Q: The target is a bacterial anti-sigma factor antagonist, or possibly one domain of it, and the binder is a nanobody. Where do they meet?

A: At a mostly helical patch of the target, which the nanobody reaches with its three CDR loops. All structures and outcomes here are computed predictions of that interface, not measurements.

Q: Numbering runs sequentially along each chain, without an antibody scheme.

The target: MGAILNTTAFVSDKVQTNGDISVIKVKGYLDATTSEELDSKIDEMLKAKHFNIIVDLHEVEYVSSMGWGVFLSKIRDVRMNDGDLKLARMQPDVYEVYRVLEFELFLKSYDTLAEAIAGFSRNGHAIS

The starting nanobody: QVQLVESGGGSVQAGGSLRLSCAASGNTDSIFRMGWFRQGPGKEREGVASILIYIGETYYTDSVKGRFTISQDNAKNTIYLQMNSLKPEDTAMYFCAGAQIVGRYEIRESDFDYWGRGTQVTVSS

Co-folded model of the target and the binder:
């Protein structure tokens, strides 16, 4: 079962960012094949200078190792361009893998899109 | 099933260099971190260096910082350990290891699921 990708660019009136926040909505399974499609879509966005990315996983039932690898592989590029790649609305089974394999060390996750959007607040303060 | 095969070990005089390679085969997509461990005569196995395969960030134990460099090939199936300015205390069996978790920045043996058979490095005075 493949994934269906849908992209929405939007600007939040309540969040200051480097640019528009792009939301990639994914549905179904992120297996080896559909993960390659997602990888290509994100690369298109990076070439278009969209570095503030939310991947909405609300309708995603499964993420393969390749799928997690796609997310991890983009982190340095987006952050070097003052952006981020954030995950939102993981289903319980997907979230369990996220926690067990300790992906939270590198991939930020949020329960809602509003929280993920708010995570792009440009705040220069370091937490000590 | 994942198989890790080390190569490049040998004997060298202090101050010299060696480059180790570790080739991974099998279902390697599930490996998110690879690293090098070593076990010297009469010592416990200790972490040397690791690399996060998809992210590319590297970590080193203090005793090798500035002298050793871990890297990976473009296909992410092979990692390398470039060992420069070798010292007699670097003498050890060097093991390649792979982990299914991303884990901490630290090089912790218990995080690694797959192990090679090791390659001997001997550094003489």

The first trial is Tyr54→Val in CDR2. What happens?

A: The binder's Tyr54 lies against target Gly69 and Leu72. With valine, the design is predicted to bind much more weakly, and no reliable pose emerges. Glycine leaves an open spot on the target's helix, which a short valine probably cannot cover.

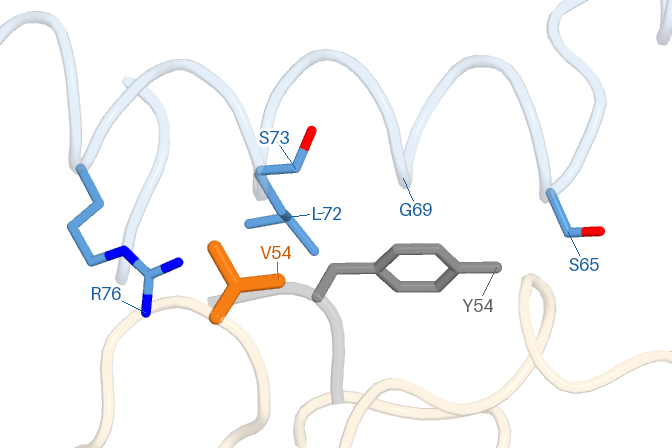
Tyr54→Val near target Gly69, Leu72 and Ser73, with the old side chain gray, the new one orange and target residues blue. In every panel, a dashed line is a polar contact in that particular model; the discussion ignores those that don't recur across predictions.

Q: What about Phe32→Val in CDR1 with Gly56→Pro in CDR2?

A: Phe32 contacts target Ser65, Trp68, Leu72 and Phe103, while Gly56 grazes Arg76. Predicted binding is far weaker, with no dependable placement. Losing the ring may leave a hydrophobic gap, or proline may distort the loop; the trial cannot separate them.

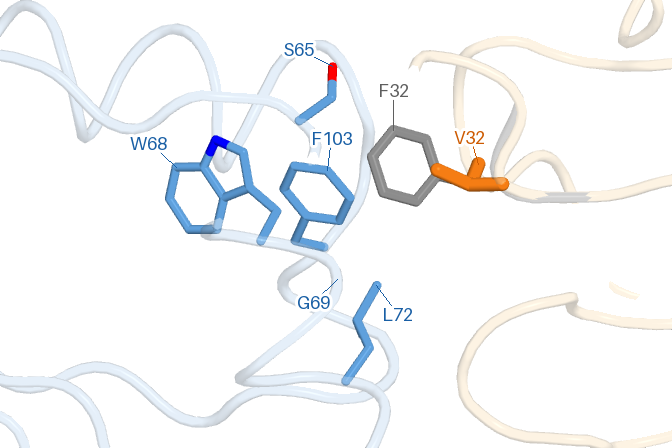
Phe32→Val, overlaid on the earlier pose, beside target Trp68, Leu72 and Phe103.

Q: And Val102→Thr in CDR3?

A: The binder's Val102 makes a backbone-to-backbone hydrogen bond with target Leu101 and rests on Phe103 and Phe106. Predicted binding hardly changes, so valine stays. The similarly shaped threonine keeps those contacts and adds hydrogen bonds to the backbone of target Leu101 and Glu102, perhaps just repaying the cost of burying its hydroxyl.

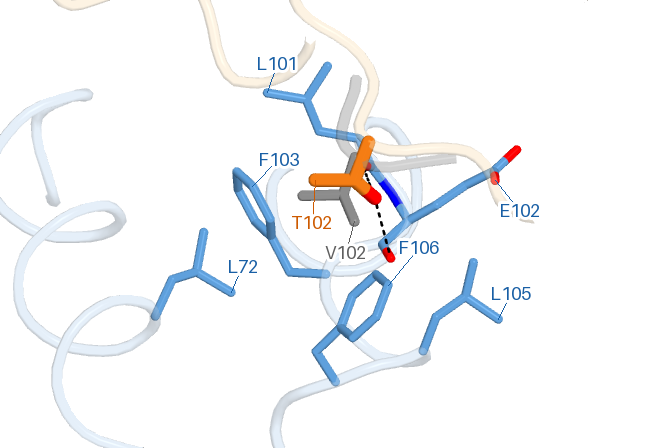
Val102→Thr among target Leu101, Glu102, Phe103 and Phe106.

Q: What does Leu52→Val do in CDR2?

A: Leu52 leans on target Phe106. The variant is predicted to bind more tightly and becomes the running best. Valine keeps that contact, while binder Tyr54 gains target Ser73 and binder Glu57 gains Phe106. A smaller hydrophobic side chain may let the loop settle closer.

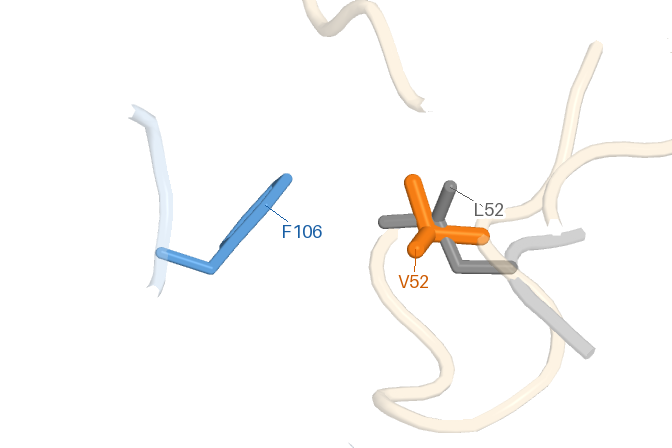
Leu52→Val beside target Phe106.

Q: Next come Gly56→Leu and, in CDR3, Ile101→Lys.

A: Gly56 only brushes target Arg76, and Ile101 touches target Leu101 and Glu102. Together the replacements give tighter predicted binding, and both carry forward. Leu56 remains peripheral, whereas Lys101 keeps Leu101 and forms a salt bridge with Glu102. Binder Val102 also gains Glu102, though binder Arg104 loses Phe106. The charge pairing is a plausible reason, but neither replacement is isolated here.

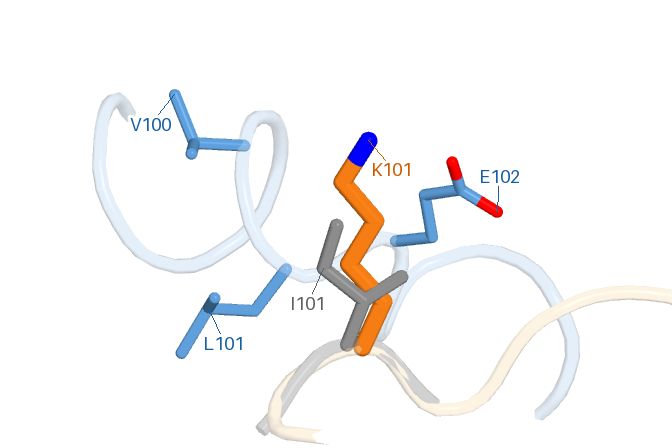
Ile101→Lys near target Val100, Leu101 and Glu102.

Q: How does Tyr54→Arg fare?

A: Tyr54 now covers target Gly69, Leu72 and Ser73. The arginine variant is predicted to bind more weakly than the running best. It keeps Gly69 and Leu72 and hydrogen-bonds to the Gly69 backbone, but loses Ser73; binder Ile55 and Leu56 pick up contacts with Arg76. Arginine has the reach valine lacks, yet a flat ring seems to suit this surface better than either.

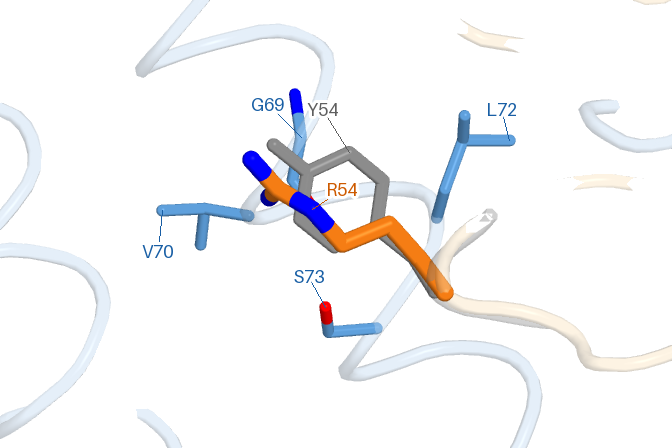
Tyr54→Arg against target Gly69, Leu72 and Ser73.

Q: What about Gly103→Arg in CDR3?

A: The binder's Gly103 has only glancing contact with target Glu102, Leu105 and Phe106. Much weaker binding is predicted. Arg103 forms a salt bridge with Glu102 while Lys101 loses its own, and binder Arg104 regains Phe106. The new charge seems merely to take over an existing partner, and the loop may need glycine's small size or flexibility.

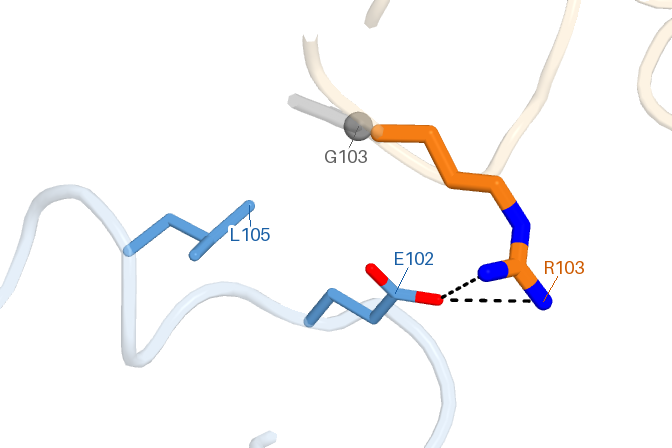
Gly103→Arg near target Glu102 and Leu105.

Q: And Val52→Asp combined with Gly103→Arg?

A: Val52 sits on target Phe106, and Gly103 skims the surface nearby. This pair is predicted to bind far more weakly than the running best, without a trustworthy pose. Arg103 alone still gives a pose, so aspartate probably adds trouble by placing a charge against an aromatic ring.

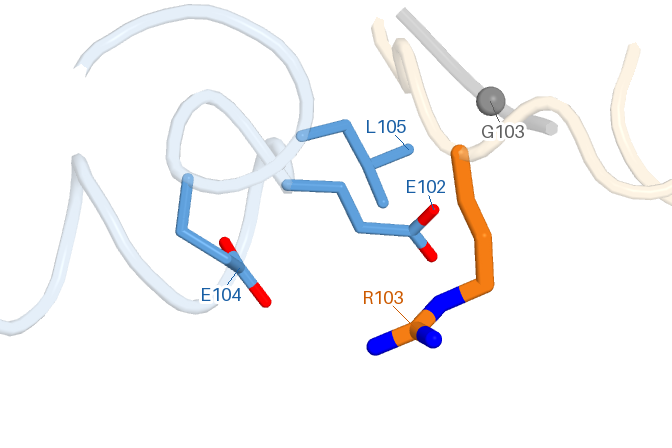
Gly103→Arg, superimposed on the earlier pose, near target Glu102, Glu104 and Leu105.

Q: What follows from Ile55→Asp in CDR2?

A: Ile55 spans target Leu72 and Phe106. The prediction is much weaker binding, and the nanobody's position becomes uncertain. A carboxylate there would likely have to shed water with no polar partner in return.

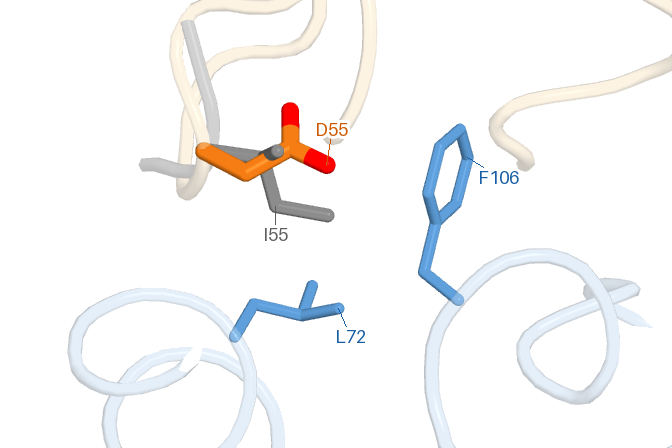
Ile55→Asp, placed on the earlier pose, beside target Leu72 and Phe106.

Q: How about Ser30→Pro in CDR1 with Ile55→Arg?

A: Ser30 is just within reach of target Ser65, and Ile55 fills the space by Leu72 and Phe106. The variant is predicted to bind much more weakly. Pro30 stays marginal, while Arg55 keeps both contacts and its backbone hydrogen-bonds to target Arg76, so the contacts alone do not explain the drop. A charge in this hydrophobic spot would echo the aspartate result, but proline could also strain CDR1.

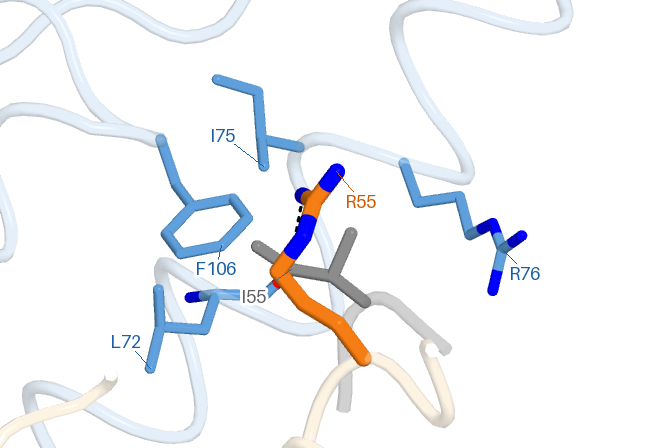
Ile55→Arg among target Leu72, Ile75, Arg76 and Phe106.

Q: And Ser30→Thr on its own?

A: Ser30 scarcely meets target Ser65. The design is predicted to bind about as tightly as before, and serine is retained. Threonine is equally marginal, so its extra methyl group probably has little to touch.

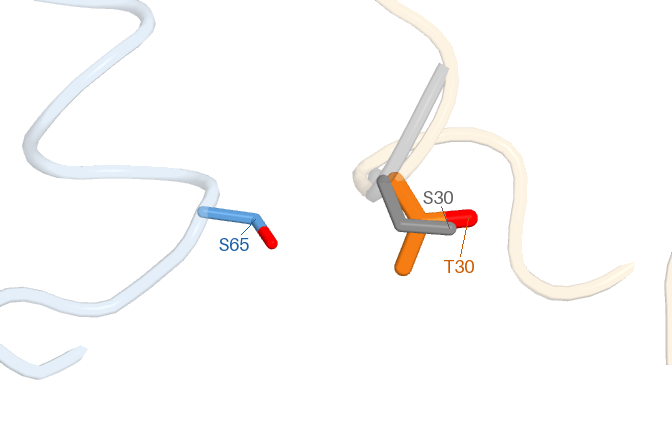
Ser30→Thr near target Ser65.

Q: What do Gln100→Phe and Lys101→Ile do in CDR3?

A: The binder's Gln100 grazes target Leu101, and Lys101 touches that leucine while pairing with Glu102. Predicted binding weakens sharply, and no convincing pose is found. Isoleucine cannot make the salt bridge, but earlier designs dock with it, so the bulky phenylalanine may be disturbing the loop.

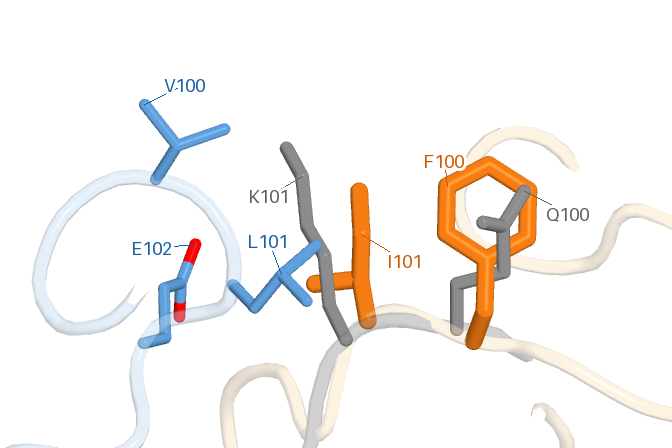
Gln100→Phe and Lys101→Ile near target Val100, Leu101 and Glu102.

Q: What about Asp29→His in CDR1?

A: Asp29 rests against target Met66. With histidine the nanobody is predicted to bind more tightly, making this the running best. His29 keeps Met66, and its backbone gains a hydrogen bond to target Ser65. A largely neutral ring likely suits methionine better than a carboxylate does.

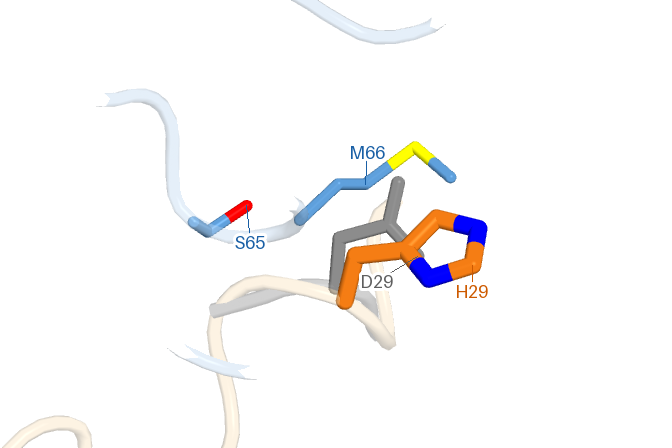
Asp29→His beside target Ser65 and Met66.

Q: And His29→Asp together with Lys101→Ile?

A: His29 engages target Ser65 and Met66, while Lys101 lies along Leu101 and Glu102, salt-bridging the latter. Weaker binding is predicted, so neither replacement is kept. Asp29 and Ile101 preserve the packing, but the hydrogen bond and salt bridge disappear, and binder Val102 loses Glu102. Reversing the histidine gain probably contributes; lysine's share is unclear. This design differs from the Phe100 variant only at position 100 and does have a pose, which further implicates that phenylalanine.

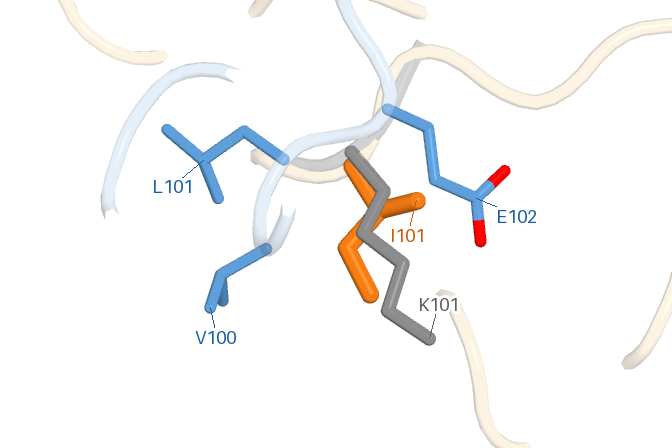
Lys101→Ile near target Val100, Leu101 and Glu102.

Q: How do Glu57→Asp and Tyr59→Gln fare in CDR2?

A: Glu57 contacts target Phe106, which Tyr59 only brushes. Predicted binding is essentially level, and the running best stands. Asp57 still reaches Phe106, Gln59 has no consistent contact, and binder Lys101 loses its packing against Glu102. These edge positions appear tolerant, at least of this pair.

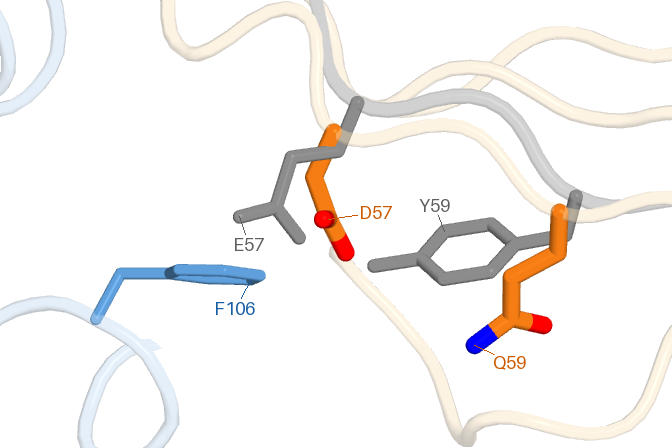
Glu57→Asp and Tyr59→Gln near target Phe106.

Q: Which design is best overall?

A: The one carrying Asp29→His, Leu52→Val, Gly56→Leu and Ile101→Lys. It is predicted to bind much more tightly than the start, with moderate confidence in the modelled interface.

Its sequence: QVQLVESGGGSVQAGGSLRLSCAASGNTHSIFRMGWFRQGPGKEREGVASIVIYILETYYTDSVKGRFTISQDNAKNTIYLQMNSLKPEDTAMYFCAGAQKVGRYEIRESDFDYWGRGTQVTVSS

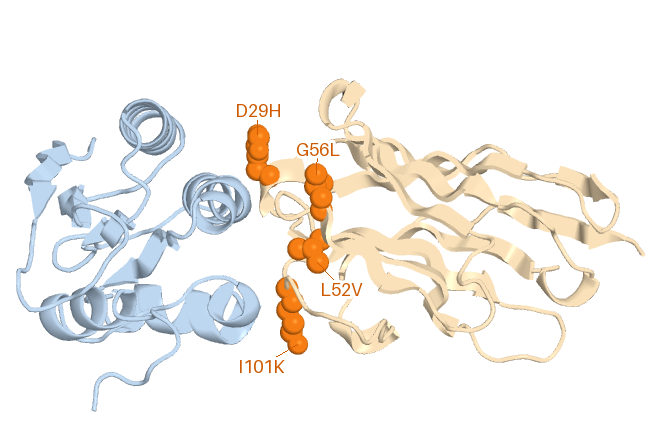
The final complex, with the target pale blue, the binder pale orange and the side chains that differ from the start as orange spheres.

Q: What does this target want from a binder?

A: The predictions favor hydrophobic cover for the target's Trp68, Leu72, Phe103 and Phe106. In the binder, that means a compact nonpolar residue at 52, isoleucine at 55, an aromatic ring at 54 over target Gly69, and probably another at 32. Binder position 102 holds a backbone hydrogen bond to target Leu101 and accepts valine or threonine. Around this center, the predictions favor histidine at 29 against target Met66 and, less certainly, lysine at 101 paired with target Glu102.

They argue against shrinking Tyr54, putting charges at 52, 54 or 55, and placing arginine at 103 or, probably, phenylalanine at 100. The proline variants also fare poorly, though proline never appears alone. An added hydrogen bond or salt bridge is not enough to tighten predicted binding when it appears to cost packing or displace an existing pair.